The target is a phage tail protein from Desulfovibrio.

Target sequence: MSKQYMQISLAQIEAIARDFAATQKDIEAAARRAVSKTSRWCGGLLVRMVARETGIQQKTLRPRLRIYTRGNHMTARVFFGASAIPLAGLNPRQTATGVVAGKVERRRAFIANNKADERQVYRRVSRERQPLAIQFAHIDKEVDFAVLNEVLPLLESRFYRIFEQELRWETRKK

Starting nanobody, numbered sequentially along the chain: QVQLQESGGGLVQAGGSLRLSCAASGSIDKYDAVGWYRQAPGKQREFVAISSGYSSRYAGSVKGRFTISRDNAKNTVYLQMNSLEPEDTAVYYCNVRDIDRSYWGQGTQVTVSA

Structure prediction before any mutation:
Amino acid sequence: MSKQYMQISLAQIEAIARDFAATQKDIEAAARRAVSKTSRWCGGLLVRMVARETGIQQKTLRPRLRIYTRGNHMTARVFFGASAIPLAGLNPRQTATGVVAGKVERRRAFIANNKADERQVYRRVSRERQPLAIQFAHIDKEVDFAVLNEVLPLLESRFYRIFEQELRWETRKK
Amino acid sequence: QVQLQESGGGLVQAGGSLRLSCAASGSIDKYDAVGWYRQAPGKQREFVAISSGYSSRYAGSVKGRFTISRDNAKNTVYLQMNSLEPEDTAVYYCNVRDIDRSYWGQGTQVTVSA
Repeated sequence: MSKQYMQISLAQIEAIARDFAATQKDIEAAARRAVSKTSRWCGGLLVRMVARETGIQQKTLRPRLRIYTRGNHMTARVFFGASAIPLAGLNPRQTATGVVAGKVERRRAFIANNKADERQVYRRVSRERQPLAIQFAHIDKEVDFAVLNEVLPLLESRFYRIFEQELRWETRKK
Repeated sequence: QVQLQESGGGLVQAGGSLRLSCAASGSIDKYDAVGWYRQAPGKQREFVAISSGYSSRYAGSVKGRFTISRDNAKNTVYLQMNSLEPEDTAVYYCNVRDIDRSYWGQGTQVTVSA
């Protein structure tokens, strides 16, 4: 998936700040906090949406989220690892027709221990007994949809609303 | 709670235009965003256009052809769709949302014939 960007508009920042008796220092402090708060909001929403779409618990998904902020540069990056998840780690359940884990169903799959006595979910590659293929839940489509359809459409509005709130805080009389 | 009712859908030939309207039962300017999503048969609902009050964003597939606008006094959101293509065929949903809440309309069918 390509990187997705939002760039802060200086014109919009100035337009919002015009309604306040804000110094440049006030604007910079508000913007820094708005970047930080918006990035945390973005990460939380992404985890919730991917969990909803995949049926995977948020606690399993949350370690894939990384938020990097550079306060001096008023930037943030939100990273979510979309690599496949072994079904063995998703509380798999053996059924008559295969294995179910969350919303993922694998027909003709089975639960068995590997050589290290760890539970795994396998499926035959062919009609032969071997080789066996470890089964994964692929989440990349759900991550892409959550980014493009849930997070990005709201990102700009959320940032500027938070910035205005922070600017109001910075400019209040003490 | 806000209720949303879409209108303006229909059948149109490729290259044609439609204007969708979404009437809200209450104020839409207190929400973070108002927008349009669409869902084709057998596919997930996808983002089309959104207005934050500060700017507008569009899906890449519709940029340059579709325009979102709003009339806050009438609590109405519009989607002007130009240069329609068969791939634009879908049920179009109006949406208003903020961090905690998301409200959807019932949808209006748009069908674009070759």

Every structure and outcome described here is a computed view of the interface, and none was measured in a lab.

## Trial 1: R57Y

The binder's Arg57, in CDR2, lay against target Leu152 and hydrogen-bonded to its backbone. The R57Y variant was predicted to associate with the target far less readily than the starting design, which was kept. It could not be placed reliably, so whether losing arginine's hydrogen bond was responsible remained unclear.

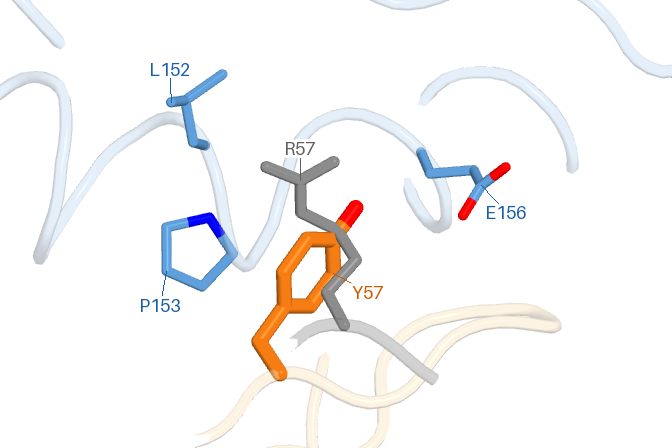
R57Y near target Leu152, Pro153 and Glu156, with the old side chain in gray, the new one in orange and target residues in blue. The close-ups each come from a single predicted structure, whose polar contacts are dashed; a bond that most other predictions lack is treated as absent in the text.

## Trial 2: D32W and R57F

In CDR1, Asp32 formed salt bridges with target Arg158 and Arg161 and a backbone hydrogen bond to Ser157, while Arg57 contacted Leu152 as before. Grafting D32W and R57F onto the starting design loosened its predicted grip, and both were dropped. No dependable binding arrangement emerged. Each substitution replaced a charge with an aromatic ring, but their effects could not be separated.

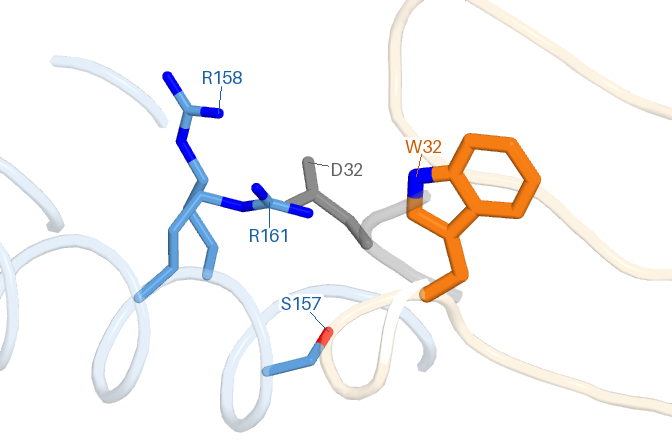
D32W with target Ser157, Arg158 and Arg161.

## Trial 3: S55H

Ser55, in CDR2, hydrogen-bonded to target Glu156. When introduced into the binder, S55H impaired predicted binding and was discarded. The variant's position on the target was uncertain, so it is only a guess that histidine's ring was too bulky for the space serine occupied.

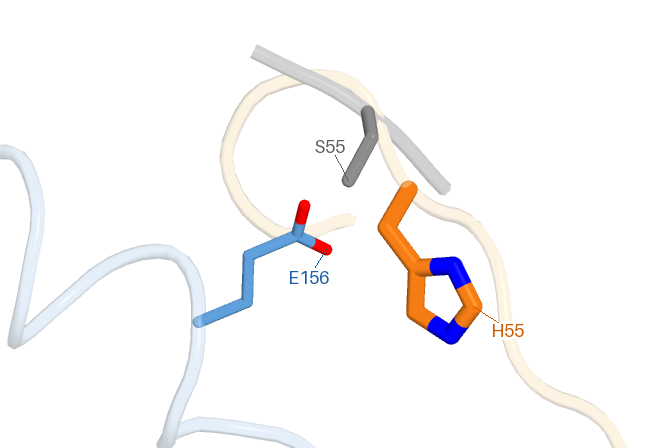
S55H beside target Glu156.

## Trial 4: I99V

Ile99, in CDR3, rested on target Trp41 and Arg158. The I99V variant was predicted to associate about as readily as the starting design and was not adopted. Valine, one carbon smaller, kept Trp41 and touched Leu45 instead of Arg158, apparently an even exchange.

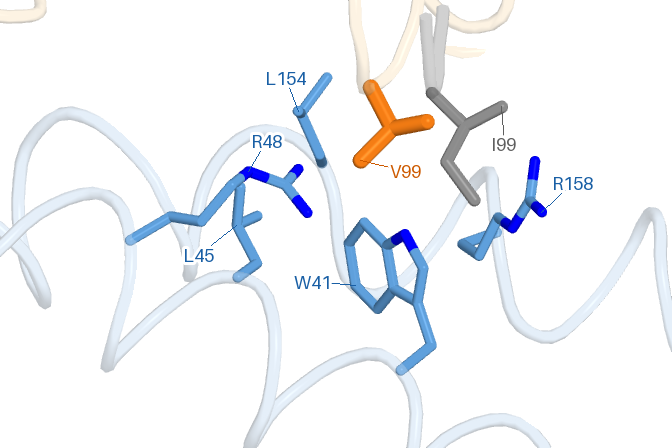
I99V among target Trp41, Leu45, Arg48, Leu154 and Arg158.

## Trial 5: G53K

Gly53, in CDR2, had no lasting contact with the target. Grafting G53K onto the starting design improved its modelled grip, making this the best design so far. Lysine formed a salt bridge with target Glu164. The binder's Tyr54 also came to rest against Arg161, while Asp32 lost its backbone hydrogen bond to Ser157. The gain probably came from a long, positive side chain reaching an acidic residue that glycine could not engage.

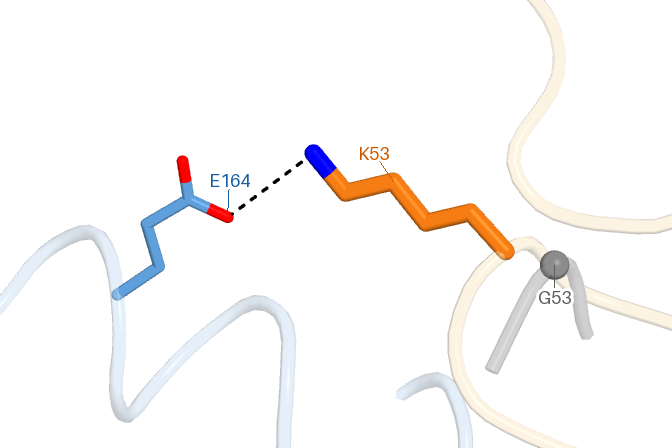
G53K with target Glu164.

## Trial 6: S55P

The binder's Ser55 still hydrogen-bonded to target Glu156. Introducing S55P impaired predicted binding, so serine stayed. Proline touched target Gln12 instead. It has no hydrogen-bond donor and restricts the backbone, so it may have suited neither the acidic neighbor nor the shape of the loop.

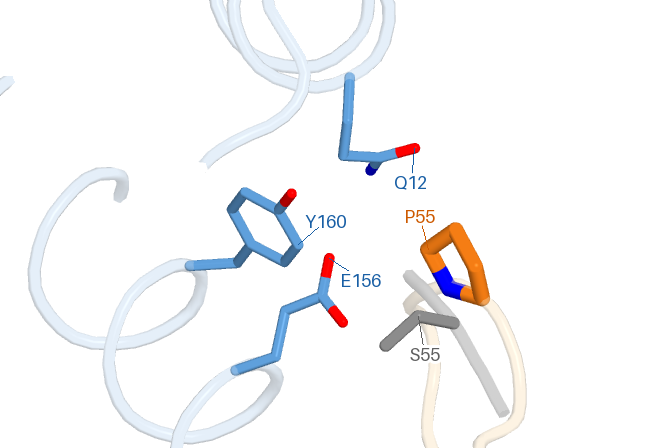
S55P near target Gln12, Glu156 and Tyr160.

## Trial 7: D32S

At this stage, the binder's Asp32 lay against target Arg161 and formed a salt bridge with it. The D32S variant was expected to associate about as readily as the best design so far and was set aside. Serine only grazed Arg161, suggesting that the salt bridge contributed little here, perhaps because water competes well for such charged groups.

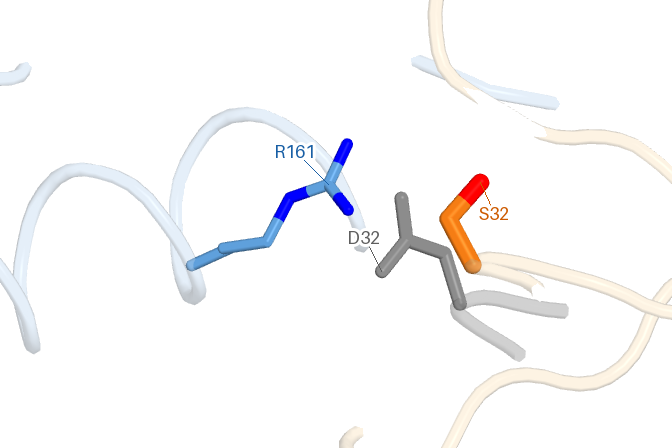
D32S beside target Arg161.

## Trial 8: I50R

Ile50, in CDR2, sat against target Pro153. Grafting I50R onto the best design so far loosened its predicted grip, and isoleucine was retained. Arginine still touched Pro153, hydrogen-bonded to its backbone and formed a salt bridge with Glu156. These added contacts did not explain the decline. Possibly they failed to repay the cost of confining a long, charged side chain in a nonpolar spot.

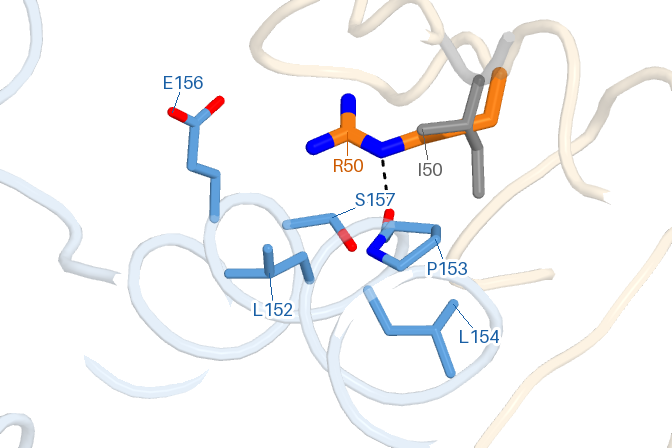
I50R with target Leu152, Pro153, Leu154, Glu156 and Ser157.

## Trial 9: Y54S

Tyr54, in CDR2, nestled against target Gln12, Ile16, Tyr160 and Arg161 and hydrogen-bonded to Glu164. When introduced, Y54S severely impaired predicted binding and was rejected. The variant had no trustworthy placement on the target. Serine retains a hydroxyl but is much shorter, so the likely loss was the broad surface that tyrosine had covered.

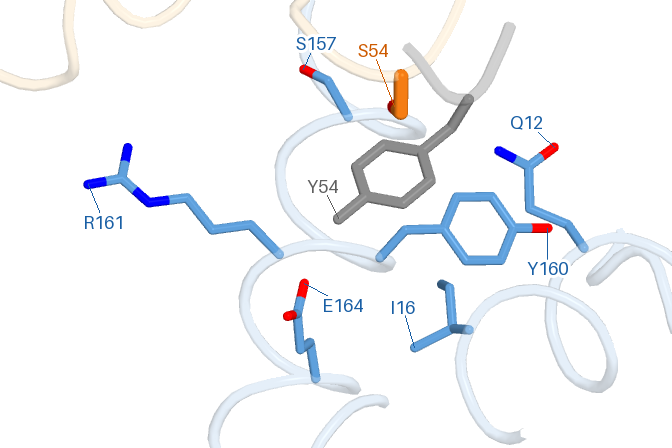
Y54S among target Gln12, Ile16, Tyr160, Arg161 and Glu164.

## Trial 10: I99G

The binder's Ile99 now leaned on target Arg161. The I99G variant was predicted to associate more readily than the best design so far and replaced it. Glycine made no persistent target contact, so the contacts did not account for the gain. Removing the side chain may have let CDR3 settle more comfortably, something the smaller change to valine would not have allowed.

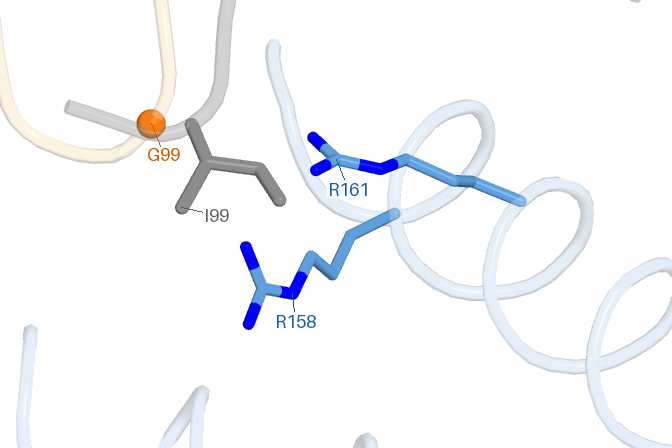
I99G near target Arg158 and Arg161.

## Trial 11: I50L

The binder's Ile50 now touched both Pro153 and Leu154 of the target. Grafting I50L onto the best design so far left its modelled grip about the same, and it was not kept. Leucine covered the same residues, while the binder's Arg57 traded packing against Leu152 for a hydrogen bond to its backbone. This patch seemed to accept either hydrophobic shape.

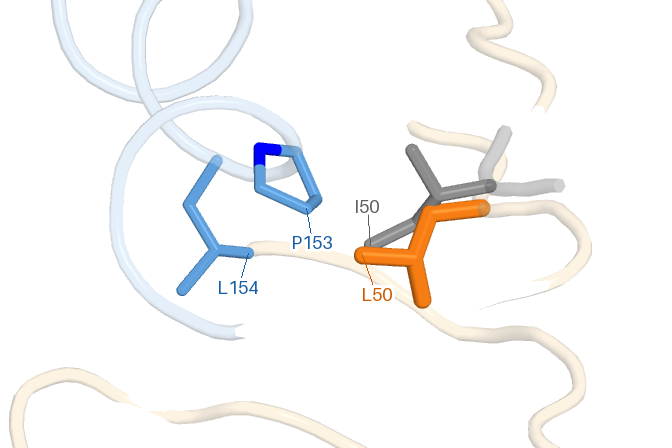
I50L with target Pro153 and Leu154.

## Trial 12: S55T

The binder's Ser55 had kept its hydrogen bond to target Glu156. Introducing S55T had little effect on predicted binding, and serine remained. Threonine rested against Glu156 without that bond. Taken with histidine and proline, this suggested that a small side chain and an unrestricted backbone mattered more than the bond itself.

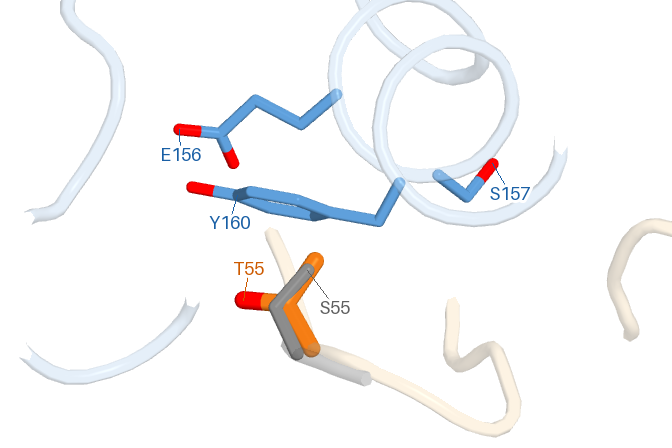
S55T near target Glu156, Ser157 and Tyr160.

## Trial 13: R57Y and R101L

The binder's Arg57 lay against target Leu152 without a hydrogen bond, and Arg101, in CDR3, made no regular target contact. The variant carrying R57Y and R101L was predicted to associate more readily than the best design so far, and both were carried forward. Tyr57 covered Leu152 and Pro153, while Leu101 stayed out of contact.

A ring plausibly suits that nonpolar surface, yet R57Y alone had fared far worse in the starting design. The difference could have come from R101L, from the intervening G53K and I99G, or from Arg57 no longer having a hydrogen bond to lose. Neither substitution could be credited alone.

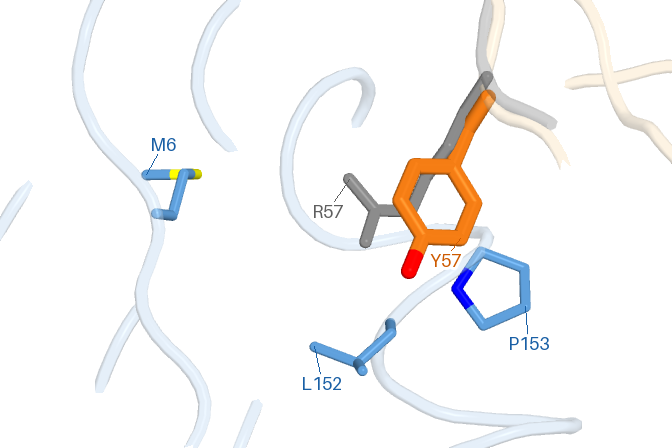
R57Y with target Met6, Leu152 and Pro153.

## Trial 14: A33G

Ala33, in CDR1, only brushed target Leu154. Grafting A33G onto the best design so far improved its predicted grip, and it was adopted. Glycine had no stable target contact, but other binder residues adjusted. Asp32 regained its backbone hydrogen bond to Ser157, Arg97 hydrogen-bonded to the backbone of Glu150, and Asp98 formed a salt bridge with Arg158, although Ser55 lost its bond to Glu156. Extra room or flexibility may have helped the loops seat against the target.

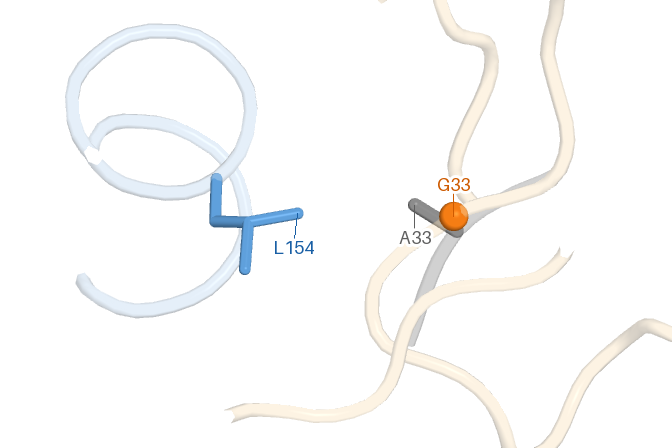
A33G beside target Leu154.

## Trial 15: Y54R

The binder's Tyr54 lay against target Ile16, Tyr160, Arg161 and Glu164, hydrogen-bonded to Glu164 and made a backbone hydrogen bond to Gln12. When introduced, Y54R left predicted binding about unchanged and was not retained. Arginine kept the Gln12 bond and the packing against Ile16 and Tyr160. It formed a salt bridge with Glu164 as the binder's Lys53 lost its own, so the charge pairing seemed merely to change hands.

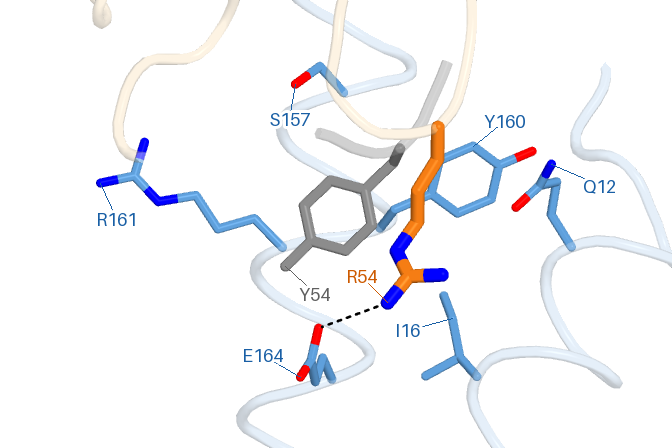
Y54R among target Gln12, Ile16, Tyr160, Arg161 and Glu164.

## Trial 16: D32E

The binder's Asp32 again had salt bridges with target Arg158 and Arg161, along with its backbone bond to Ser157. The D32E variant was expected to associate about as readily as the best design so far, which stood. Glutamate kept only the Arg158 pairing and reached Leu154. Elsewhere, the binder's Arg97 gained a hydrogen bond to the backbone of Asn149, and Tyr54 stopped packing against Glu164. As with serine, position 32 appeared tolerant of a modest polar change.

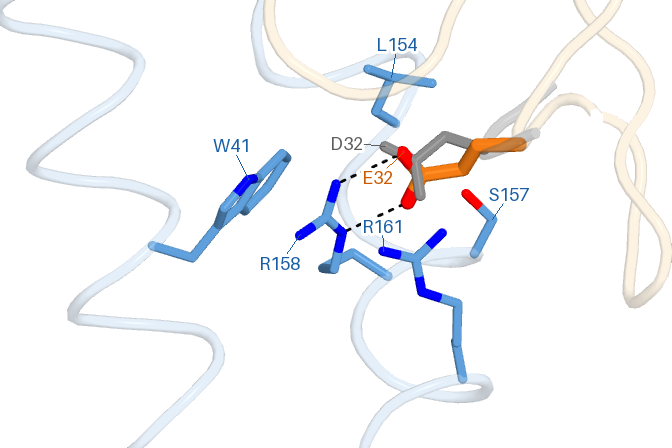
D32E with target Trp41, Leu154, Ser157, Arg158 and Arg161.

## Trial 17: Y54H

The binder's Tyr54 still spanned target Gln12, Ile16, Tyr160, Arg161 and Glu164. Grafting Y54H onto the best design so far left its computed grip much the same, and tyrosine stayed. Histidine hydrogen-bonded to Gln12 and lay against Gln12, Ile16 and Tyr160, without engaging Arg161 or Glu164. Tyrosine, arginine and histidine all covered Ile16 and Tyr160, which pointed to that packing as the position's main job.

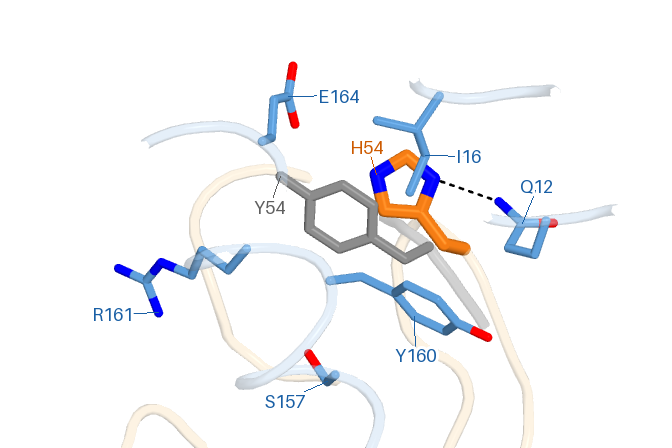
Y54H among target Gln12, Ile16, Tyr160, Arg161 and Glu164.

## Trial 18: Y54E and S55D

The binder's Tyr54 held the same contacts, and Ser55 rested against target Glu156. Introduced together, Y54E and S55D severely impaired predicted binding and were discarded. Glu54 still touched Tyr160 but lost Ile16 and sat close to Glu164, while Asp55 sat close to Glu156. Repulsion between negative charges and reduced packing were the likely causes, though each substitution's share was unknown.

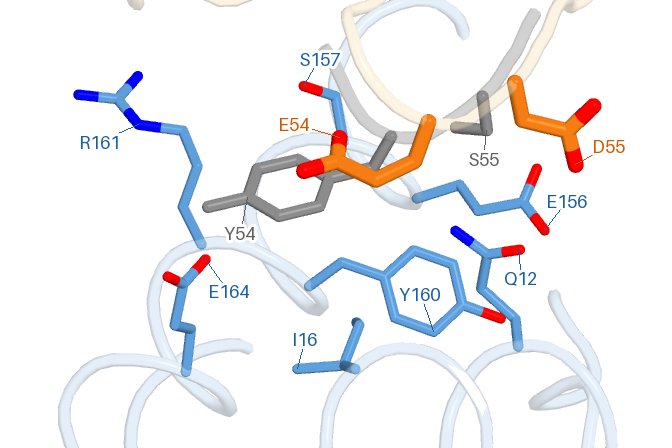
Y54E and S55D near target Gln12, Ile16, Glu156, Tyr160 and Glu164.

## What the target favored

The best design overall came from trial 14 and carried A33G, G53K, R57Y, I99G and R101L. Its interface was modelled with confidence, and it was predicted to bind far better than the starting design.

Final sequence: QVQLQESGGGLVQAGGSLRLSCAASGSIDKYDGVGWYRQAPGKQREFVAISSKYSSYYAGSVKGRFTISRDNAKNTVYLQMNSLEPEDTAVYYCNVRDGDLSYWGQGTQVTVSA

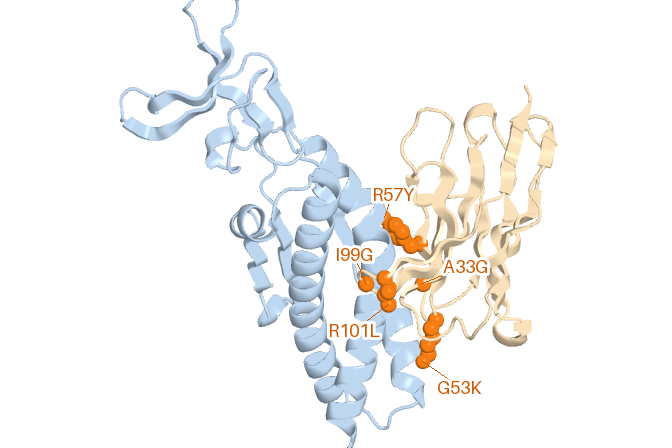
The final complex, with the target in pale blue, the binder in pale orange and the side chains that differ from the start as orange spheres.

On this helical target surface, the predictions favored a CDR2 with a large side chain at 54 covering Ile16 and Tyr160, lysine at 53 paired with Glu164, serine or threonine at 55, and isoleucine or leucine at 50 over Pro153. Tyrosine at 57, over Leu152 and Pro153, was favored only in the later background with Leu101. Glycine was preferred at 33 and 99, seemingly for indirect reasons.

The binder's Asp32 and Asp98 paired with target Arg158 and Arg161, though position 32 also accepted serine or glutamate. Asp100 paired with target Arg48, and Arg45 and Arg97 with Glu150, although Arg45 also lay near the like-charged target Arg52. Framework Tyr37, Gln44 and Phe47 together covered target Phe145, Asn149 and Pro153. Of these binder positions only 32 was varied, so the importance of the rest was untested.

The predictions argued against shrinking 54 to serine, placing histidine or proline at 55, putting arginine at 50, and making 54 and 55 both acidic opposite the target's Glu164 and Glu156.